The target was a gamma-glutamylcyclotransferase family protein from Planctomycetales, or possibly one domain of it: MKLFVYGTLKRGFSRATVLQGETYLGTARTQTRYRMFNCGNYPGLVEVPEGLSIEGELWEVRPECLERLDEIEGVEIGLYQRVKVLLKSPHDRVDAETYLYLQSIEGMPDCGVRWG

The starting binder was a nanobody, numbered sequentially along its chain rather than by an antibody scheme: EVQLVESGGGLVQPGGSLRLSCAASGFPVSKKLIAWFRQAPGKEREGVSGIYSIADYIYYADSVKGRFTISSDNAKNTVYLQMNSLRPEDTAVYYCARARRIKNGRIYESDVDYWGKGTLVTVSS

Predicted structure:
């Protein structure tokens, strides 16, 4: 399964080791339908009608890794949700998912298009 | 089999500090949403703070931000609430709880699966 990561899971960031052993496919950007906010020590991505193109990385991840990712992203408790992501050309036909932030972003700083 | 045991309550003067502990058994605290609630005399029970340590998620009610700190020691399977700059209005029975989910940026009593018995904190001269 292809996963778009935009925050602490990126190479060189604090949770990069969670993807150790998975396949890095390169950099990618979202379509202009997203905004990214600083949620503390990690970013949160939200979907909006008129947003930005968020910079990130595309990975091929195995089901075992995906189960661990869902756990650390708090999917069970409603912190993040894993959904299809709309990517910009040349990845616009790639069937990929990402983690969207489900809690309020009120009062959180906008991170622009790139975490870090 | 799931148990939550609070300790550390007591009498303290305004401006003082207390540290509450919630010792859990039957599940790993690192993988569950753990919260502190409190109930003052004549008031409804309210959420104070929560932690979901595997995702580095921490929540505080506005009334305690900057004064209270929640943390976990996963090796001891224990969650702590450090309460500083205590005020008379912090007087309450404090409950440790395990909740199913976060909703609207907070933890609702209706989403709590398990409650501890509570520990009394009294802030008085």
């Amino acid at each position: 399964m292809k996963l778009f990561v935009y925050g602490t899971l990126k190479r060189g960031f604090s949770r990069a080791t969670v993807l150790q052993g998975e396949t890095y496919l390169g950099t990618a950007r979202t379509q202009t339908r997203y905004r990214m906010f600083n949620c503390g020590n990690y970013p949160g991505l939200v979907e909006v009608p008129e947003g930005l193109s968020i910079e990130g990385e595309l990975w091929e991840v195995r089901p075992e890794c995906l189960e661990r990712l869902d756990e650390i992203e708090g999917v069970e408790i409603g912190l993040y949700q894993r959904v299809k992501v709309l990517l910009k050309s040349p990845h616009d036909r790639v069937d990929a998912e990402t983690y969207l932030y489900l809690q309020s972003i009120e009062g959180m700083p906008d991170c622009g298009v790139r975490w870090g | 089999e799931v148990q939550l045991v609070e300790s550390g309550g007591g009498l303290v003067q305004p401006g003082g500090s207390l540290r509450l502990s919630c010792a859990a058994s039957g599940f790993p605290v690192s993988k569950k949403l753990i919260a502190w609630f409190r109930q003052a005399p004549g008031k409804e029970r309210e959420g104070v703070s929560g932690i979901y340590s595997i995702a580095d998620y921490i929540y505080y009610a506005d009334s305690v931000k900057g004064r209270f700190t929640i943390s976990s020691d996963n090796a001891k399977n224990t969650v702590y609430l450090q309460m500083n700059s205590l005020r008379p209005e912090d007087t309450a029975v404090y409950y440790c709880a395990r909740a199913r989910r976060i909703k609207n940026g907070r933890i609702y009593e209706s989403d709590v699966d398990y409650w501890g018995k509570g520990t009394l904190v009294t802030v008085s001269s």

The site on the target comprised the helical residues E71, I72, E76 and I77, the strand residue Y101, and the loop residues R15, N41, Y42, G74, G78, L79 and Q103. Nothing was tested at the bench: all structures and effects on binding were predictions.

In the starting complex, the binder's CDR1 formed salt bridges from K31 to target E71 and from K32 to target E76, while L33 lay against target I77. In CDR2, Y52 covered target G74 and I77, and Y57 rested on target L79. Binder I54 touched target E71 and I72 and hydrogen-bonded through its backbone to target R15, which also paired with binder D56. In CDR3, R101 and I102 both leaned on target I77. Binder I102 also made a backbone-to-backbone hydrogen bond with that residue and touched target L79 and Q103, and the backbone of binder G105 bonded to the same Q103. Each step applied mutations to the incumbent, the best binder so far, and was judged against it.

The first step, R101Y+I102H in CDR3, made the modelled interaction weaker. The new tyrosine lay against target I77 and G78, and the backbone of binder A55 gained a bond to target R15. The histidine kept the backbone bond to target I77 and added one to Q103, but no longer packed against I77 or L79. A polar ring may have covered these hydrophobic side chains less well than isoleucine.

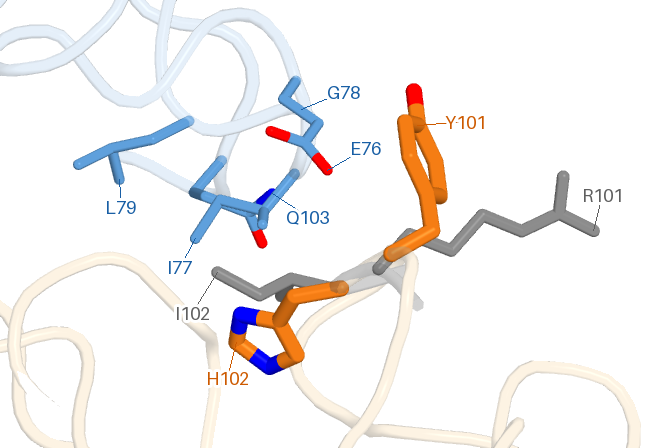
R101Y+I102H near target I77, G78, L79 and Q103, with old side chains gray, new ones orange and target residues blue. Here and below, any dashes link polar atoms that lie close in one sampled model; the text follows the consensus of the predictions, so the two can differ.

I54L+I58S in CDR2 was predicted to be advantageous and became the incumbent. Leucine retained the contacts with target R15 and E71 but gave up I72, and neither residue at position 58 touched the target steadily. Binder D56 exchanged its salt bridge with target R15 for a hydrogen bond to N41. These contacts did not clearly explain the gain. In this incumbent, binder Y52 also bonded to the backbone of target E71, and binder K32 only grazed target E76.

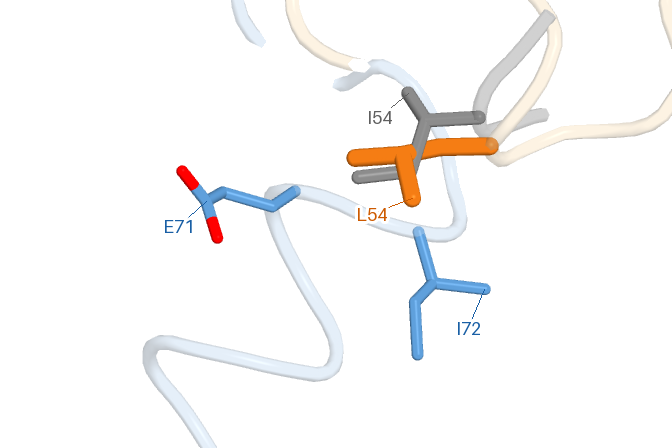
I54L beside target E71 and I72.

For Y52L+I102V+N104Y, the predicted effect was negative. Leucine at 52 still reached target I77 but, lacking the ring and hydroxyl, lost both the G74 contact and the bond to E71. In CDR3, valine preserved the contacts of isoleucine, whereas tyrosine at 104 lost the backbone bond that asparagine had made to target Q103. The losses at 52 and 104 were the likelier causes.

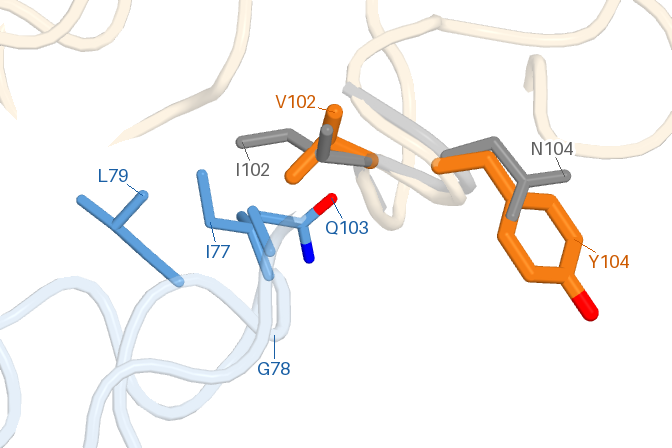
I102V+N104Y near target I77, G78, L79 and Q103.

Y57R+K103G weakened the modelled interaction. Arginine left target L79 to bond with and lie against Y42, bringing its positive charge close to target R15. Position 103 remained peripheral. Binder A55 gained a backbone bond to target R15, but D56 lost its bond to target N41 and I102 its packing on target I77 and Q103. Charge repulsion and reduced hydrophobic contact plausibly contributed.

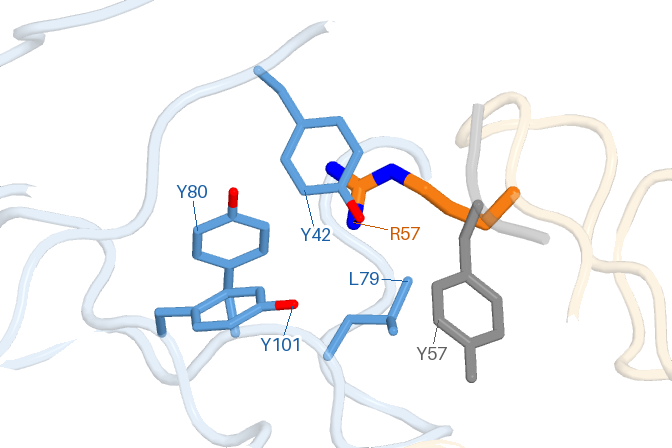
Y57R among target Y42, L79, Y80 and Y101.

K32R+L54E+R101H was predicted to be damaging. Glutamate at 54 formed a salt bridge with target R68 but stopped packing against E71, perhaps because two acids make poor neighbours. Arginine at 32 found no lasting partner, and histidine at 101 stayed on target I77. The new ion pair was not enough to make the combination favorable.

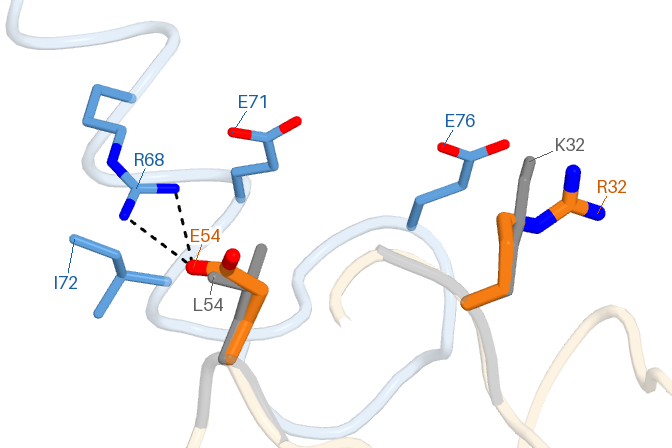
K32R+L54E near target R68, E71, I72 and E76.

With Y52V+A55Y+D56V, all in CDR2, the predicted effect was strongly negative. The binder could no longer be placed reliably, so no new contacts could be read. The mutations removed the groups that had bonded to target E71 and N41, and put a large ring where alanine had just brushed target R15, Y42, I72 and L79. Any of these might have unsettled the loop.

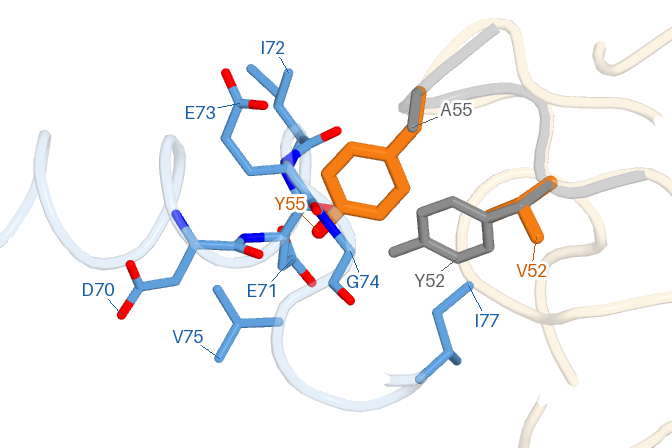
Y52V+A55Y laid onto the earlier design's pose, near target E71, I72, G74 and I77.

The modelled interaction became much weaker with K32E+L54F+Y57F. The phenylalanines preserved the existing contacts, and the one at 54 also reached target I72. Glutamate at 32 made no stable contact, but its neighbour K31 lost the salt bridge to target E71. Reversing a charge in CDR1, near the target's acidic E71 and E76, was a plausible cause.

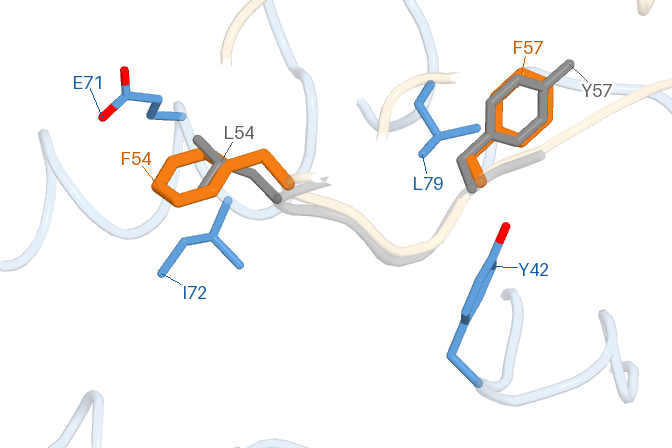
L54F+Y57F near target Y42, E71, I72 and L79.

K31N+A55E was predicted to be severely damaging. Asparagine reduced the salt bridge with target E71 to a hydrogen bond. Glutamate at 55 paired with target R15 and pressed against Y42, E73, L79 and Y80, which placed its charge next to the acidic E73. That repulsion, along with the lost CDR1 charge, may have outweighed the added contact.

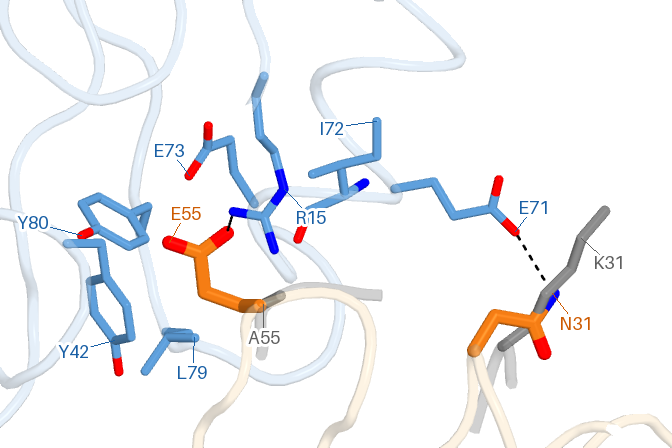
K31N+A55E near target R15, Y42, E71, E73, L79 and Y80.

D56E+Y57D+R101T had a large negative predicted effect. The longer acid at 56 lost the bond to target N41, and aspartate at 57 abandoned target L79 for Y42. Threonine at 101 gained a bond to the backbone of target I77, but binder I102 stopped packing on I77 and Q103. As with Y57R, a charged residue at 57 coincided with lost hydrophobic contact in both CDR2 and CDR3.

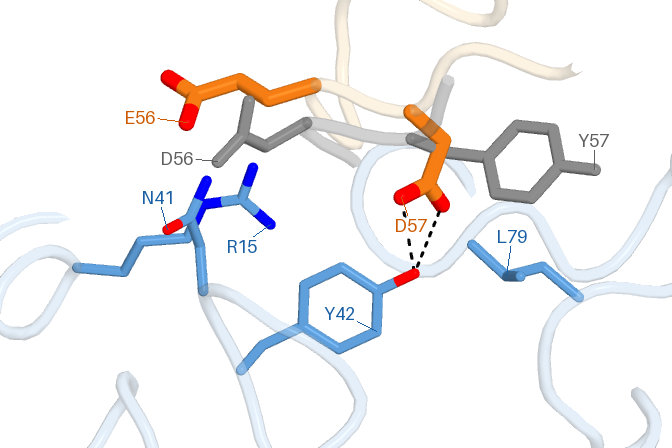
D56E+Y57D near target R15, N41, Y42 and L79.

Y52F+L54R+R100N left the modelled interaction weaker. Phenylalanine covered target G74 and I77 as tyrosine had, but had no hydroxyl for the backbone of E71. Arginine at 54 gained a salt bridge with target E71 and contact with I72 while losing the backbone bond to R15. Position 100 in CDR3 stayed marginal. The lost hydrogen bonds may have mattered more than the new ion pair.

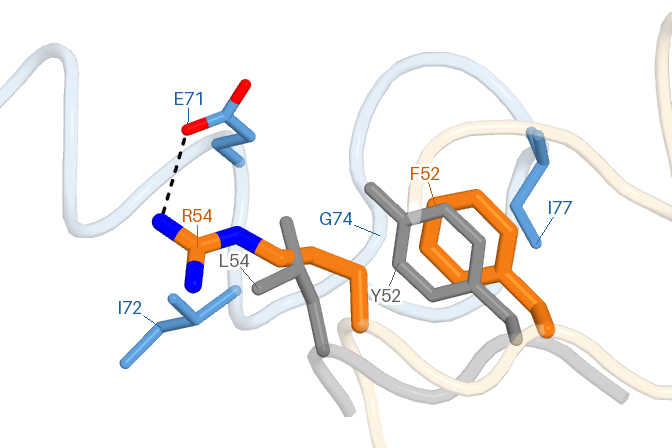
Y52F+L54R near target E71, I72, G74 and I77.

L33I+S53G+Y57L was predicted to be highly damaging, and no dependable pose emerged. In the incumbent, L33 had rested on target I77 and Y57 on target L79, while S53 in CDR2 scarcely touched target R15. Glycine may have loosened the loop, or leucine may have replaced the ring poorly, but no contacts were available to decide.

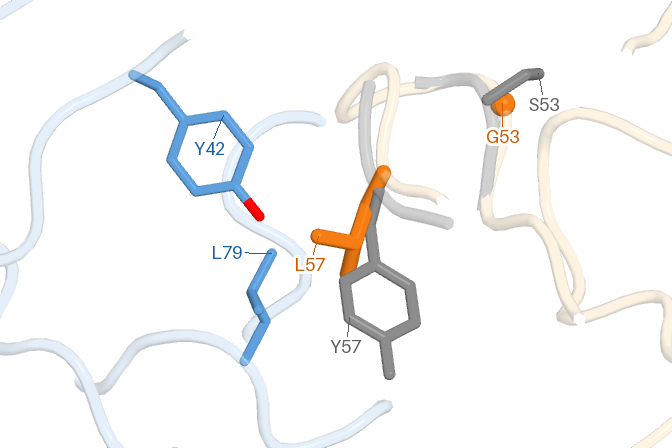
S53G+Y57L near target Y42 and L79.

L33R+D56N+Y57K also made the modelled interaction far weaker and left the binder's position uncertain. Charged side chains replaced those that had lain against target I77 and L79, and the partner of target N41 lost its negative charge. Such a shift probably suited neither the hydrophobic patch nor the nearby target R15.

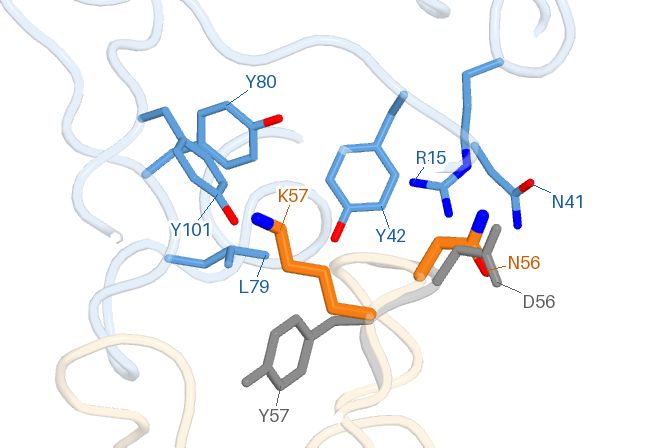
D56N+Y57K laid onto the earlier design's pose, near target R15, N41, Y42 and L79.

The predicted effect of L33I+L54P+R100T was sharply negative. Isoleucine still met target I77, proline kept the contacts with target R15 and E71, and position 100 remained at the fringe. Only the bond from binder D56 to target N41 disappeared. Proline may have strained CDR2, but the contacts explained little of so large a decline.

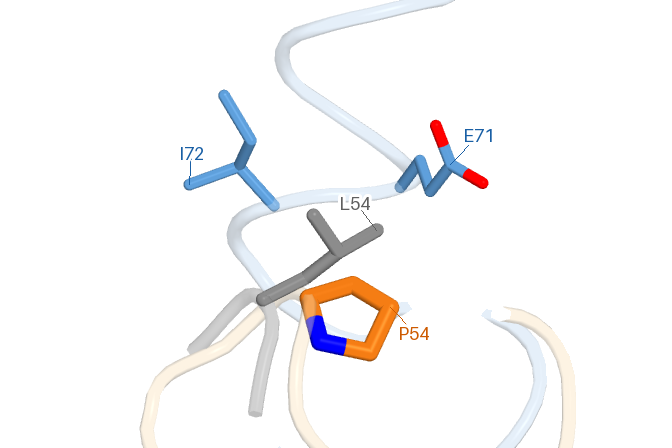
L54P beside target E71 and I72.

K31H+A55Y was predicted to be damaging. Histidine, largely uncharged at neutral pH, touched target E71 without a salt bridge. Tyrosine at 55 spread across target R15, Y42, I72, E73, L79 and Y80, bonding to R15 through its backbone and also to Y80. Meanwhile binder L54 lost its bond to target R15 and I102 its packing on target I77, suggesting that the ring was accommodated at the expense of existing contacts.

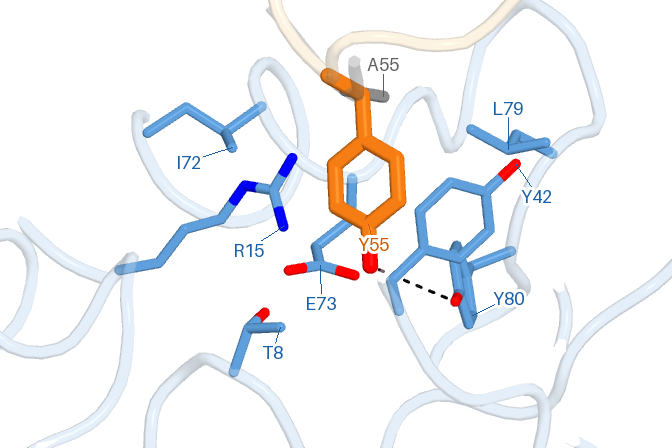
A55Y among target R15, Y42, I72, E73, L79 and Y80.

K31H+I102Y gave a weaker modelled interaction. Histidine again formed no salt bridge and hardly reached target E71. Tyrosine at 102 kept the backbone bond to target I77 but packed only against Q103, and binder G105 lost its bond to that glutamine. Like histidine earlier, a ring at 102 seemed a poor match for I77.

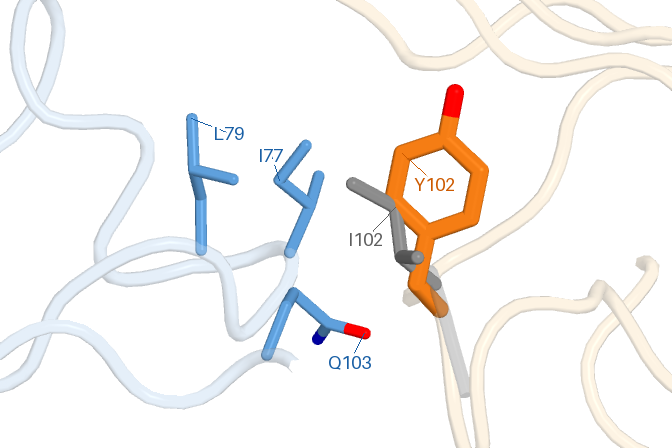
I102Y near target I77, L79 and Q103.

Y52N+A55W was predicted to be very damaging, and the complex could not be modelled with confidence. Asparagine removed the ring that had covered target G74 and I77, while tryptophan demanded far more room than alanine. The pattern echoed the earlier step that shrank position 52 and enlarged 55.

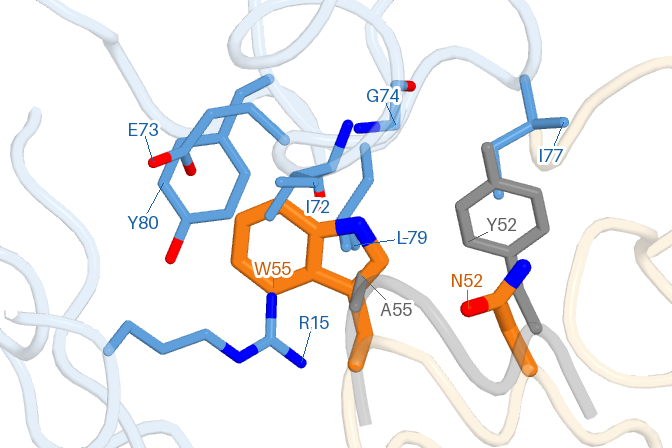
Y52N+A55W near target R15, I72, G74, I77, L79 and Y80.

L54I+D56T+R100I weakened the modelled interaction greatly. Restoring isoleucine at 54 recovered the contact with target I72, and threonine at 56 bonded to target R15 instead of N41. Position 100 still only skimmed target E76 and I77. The loss of aspartate or of the charge at 100 may have contributed, although these modest contact changes did not account for the size of the effect.

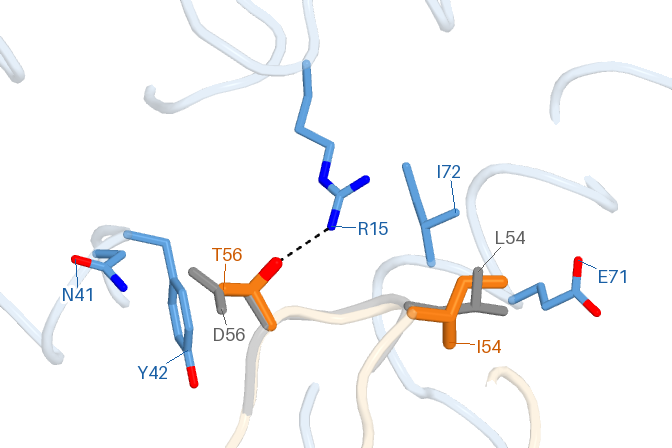
L54I+D56T near target R15, N41, Y42, E71 and I72.

K31R+I102V+I107T was predicted to be advantageous and became the incumbent. Arginine maintained both the packing and the salt bridge with target E71. Valine kept the contacts of isoleucine and added a backbone bond to target Q103, while position 107 in CDR3 had no steady contact before or after. Conserving the charge at 31 and the branched shape at 102 may have allowed a better fit, but no single mutation could be credited, and I102V had earlier appeared in a losing combination.

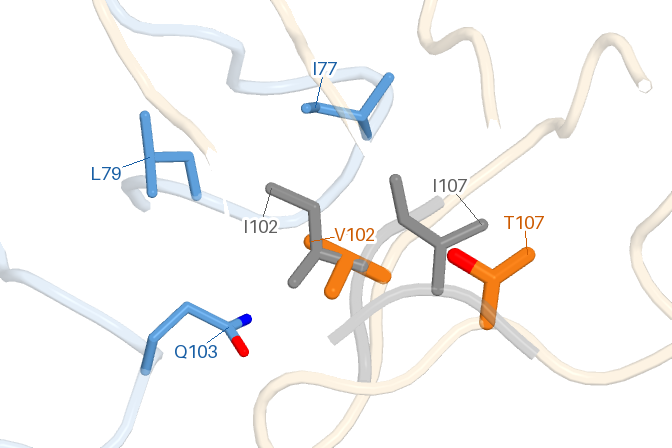
I102V+I107T near target I77, L79 and Q103.

The best design overall thus carried K31R+I54L+I58S+I102V+I107T. Its modelled interaction was stronger than that of the start, and its interface was confidently predicted: EVQLVESGGGLVQPGGSLRLSCAASGFPVSRKLIAWFRQAPGKEREGVSGIYSLADYSYYADSVKGRFTISSDNAKNTVYLQMNSLRPEDTAVYYCARARRVKNGRTYESDVDYWGKGTLVTVSS

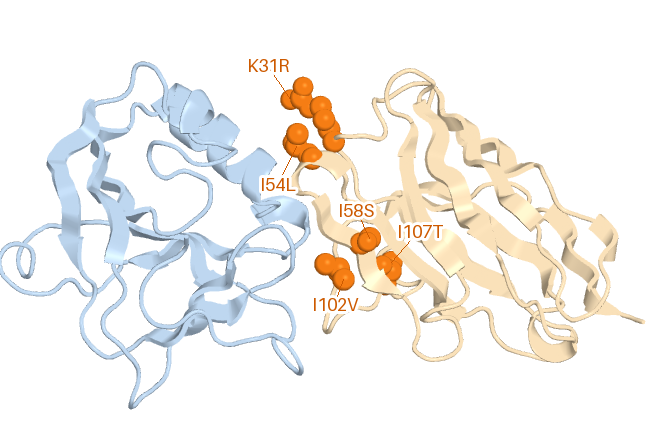
The final complex, with the target pale blue, the binder pale orange and side chains that differ from the start as orange spheres.

Because mutations always came in combination, the preferences at individual positions remained inferences. The predictions favored a binder that surrounded target I77 with L33, Y52, R101 and a branched aliphatic residue, valine or isoleucine, at 102. The CDR3 backbone at 102, 104 and 105 supplied hydrogen bonds to target Q103, and at 102 also to I77. Target E71 was best served by lysine or arginine at binder position 31, leucine at 54, and tyrosine at 52, whose hydroxyl could reach its backbone. Elsewhere in CDR2, the predictions favored a small residue at 55, aspartate at 56 for target N41, and tyrosine at 57 over target L79.

They disfavored neutral or acidic replacements for the CDR1 lysines, charges at 33 or 57, proline or charges at 54, bulk or an acid at 55, and rings at 102. New salt bridges and broader packing repeatedly appeared in variants predicted to bind more weakly, often alongside the loss of an established contact.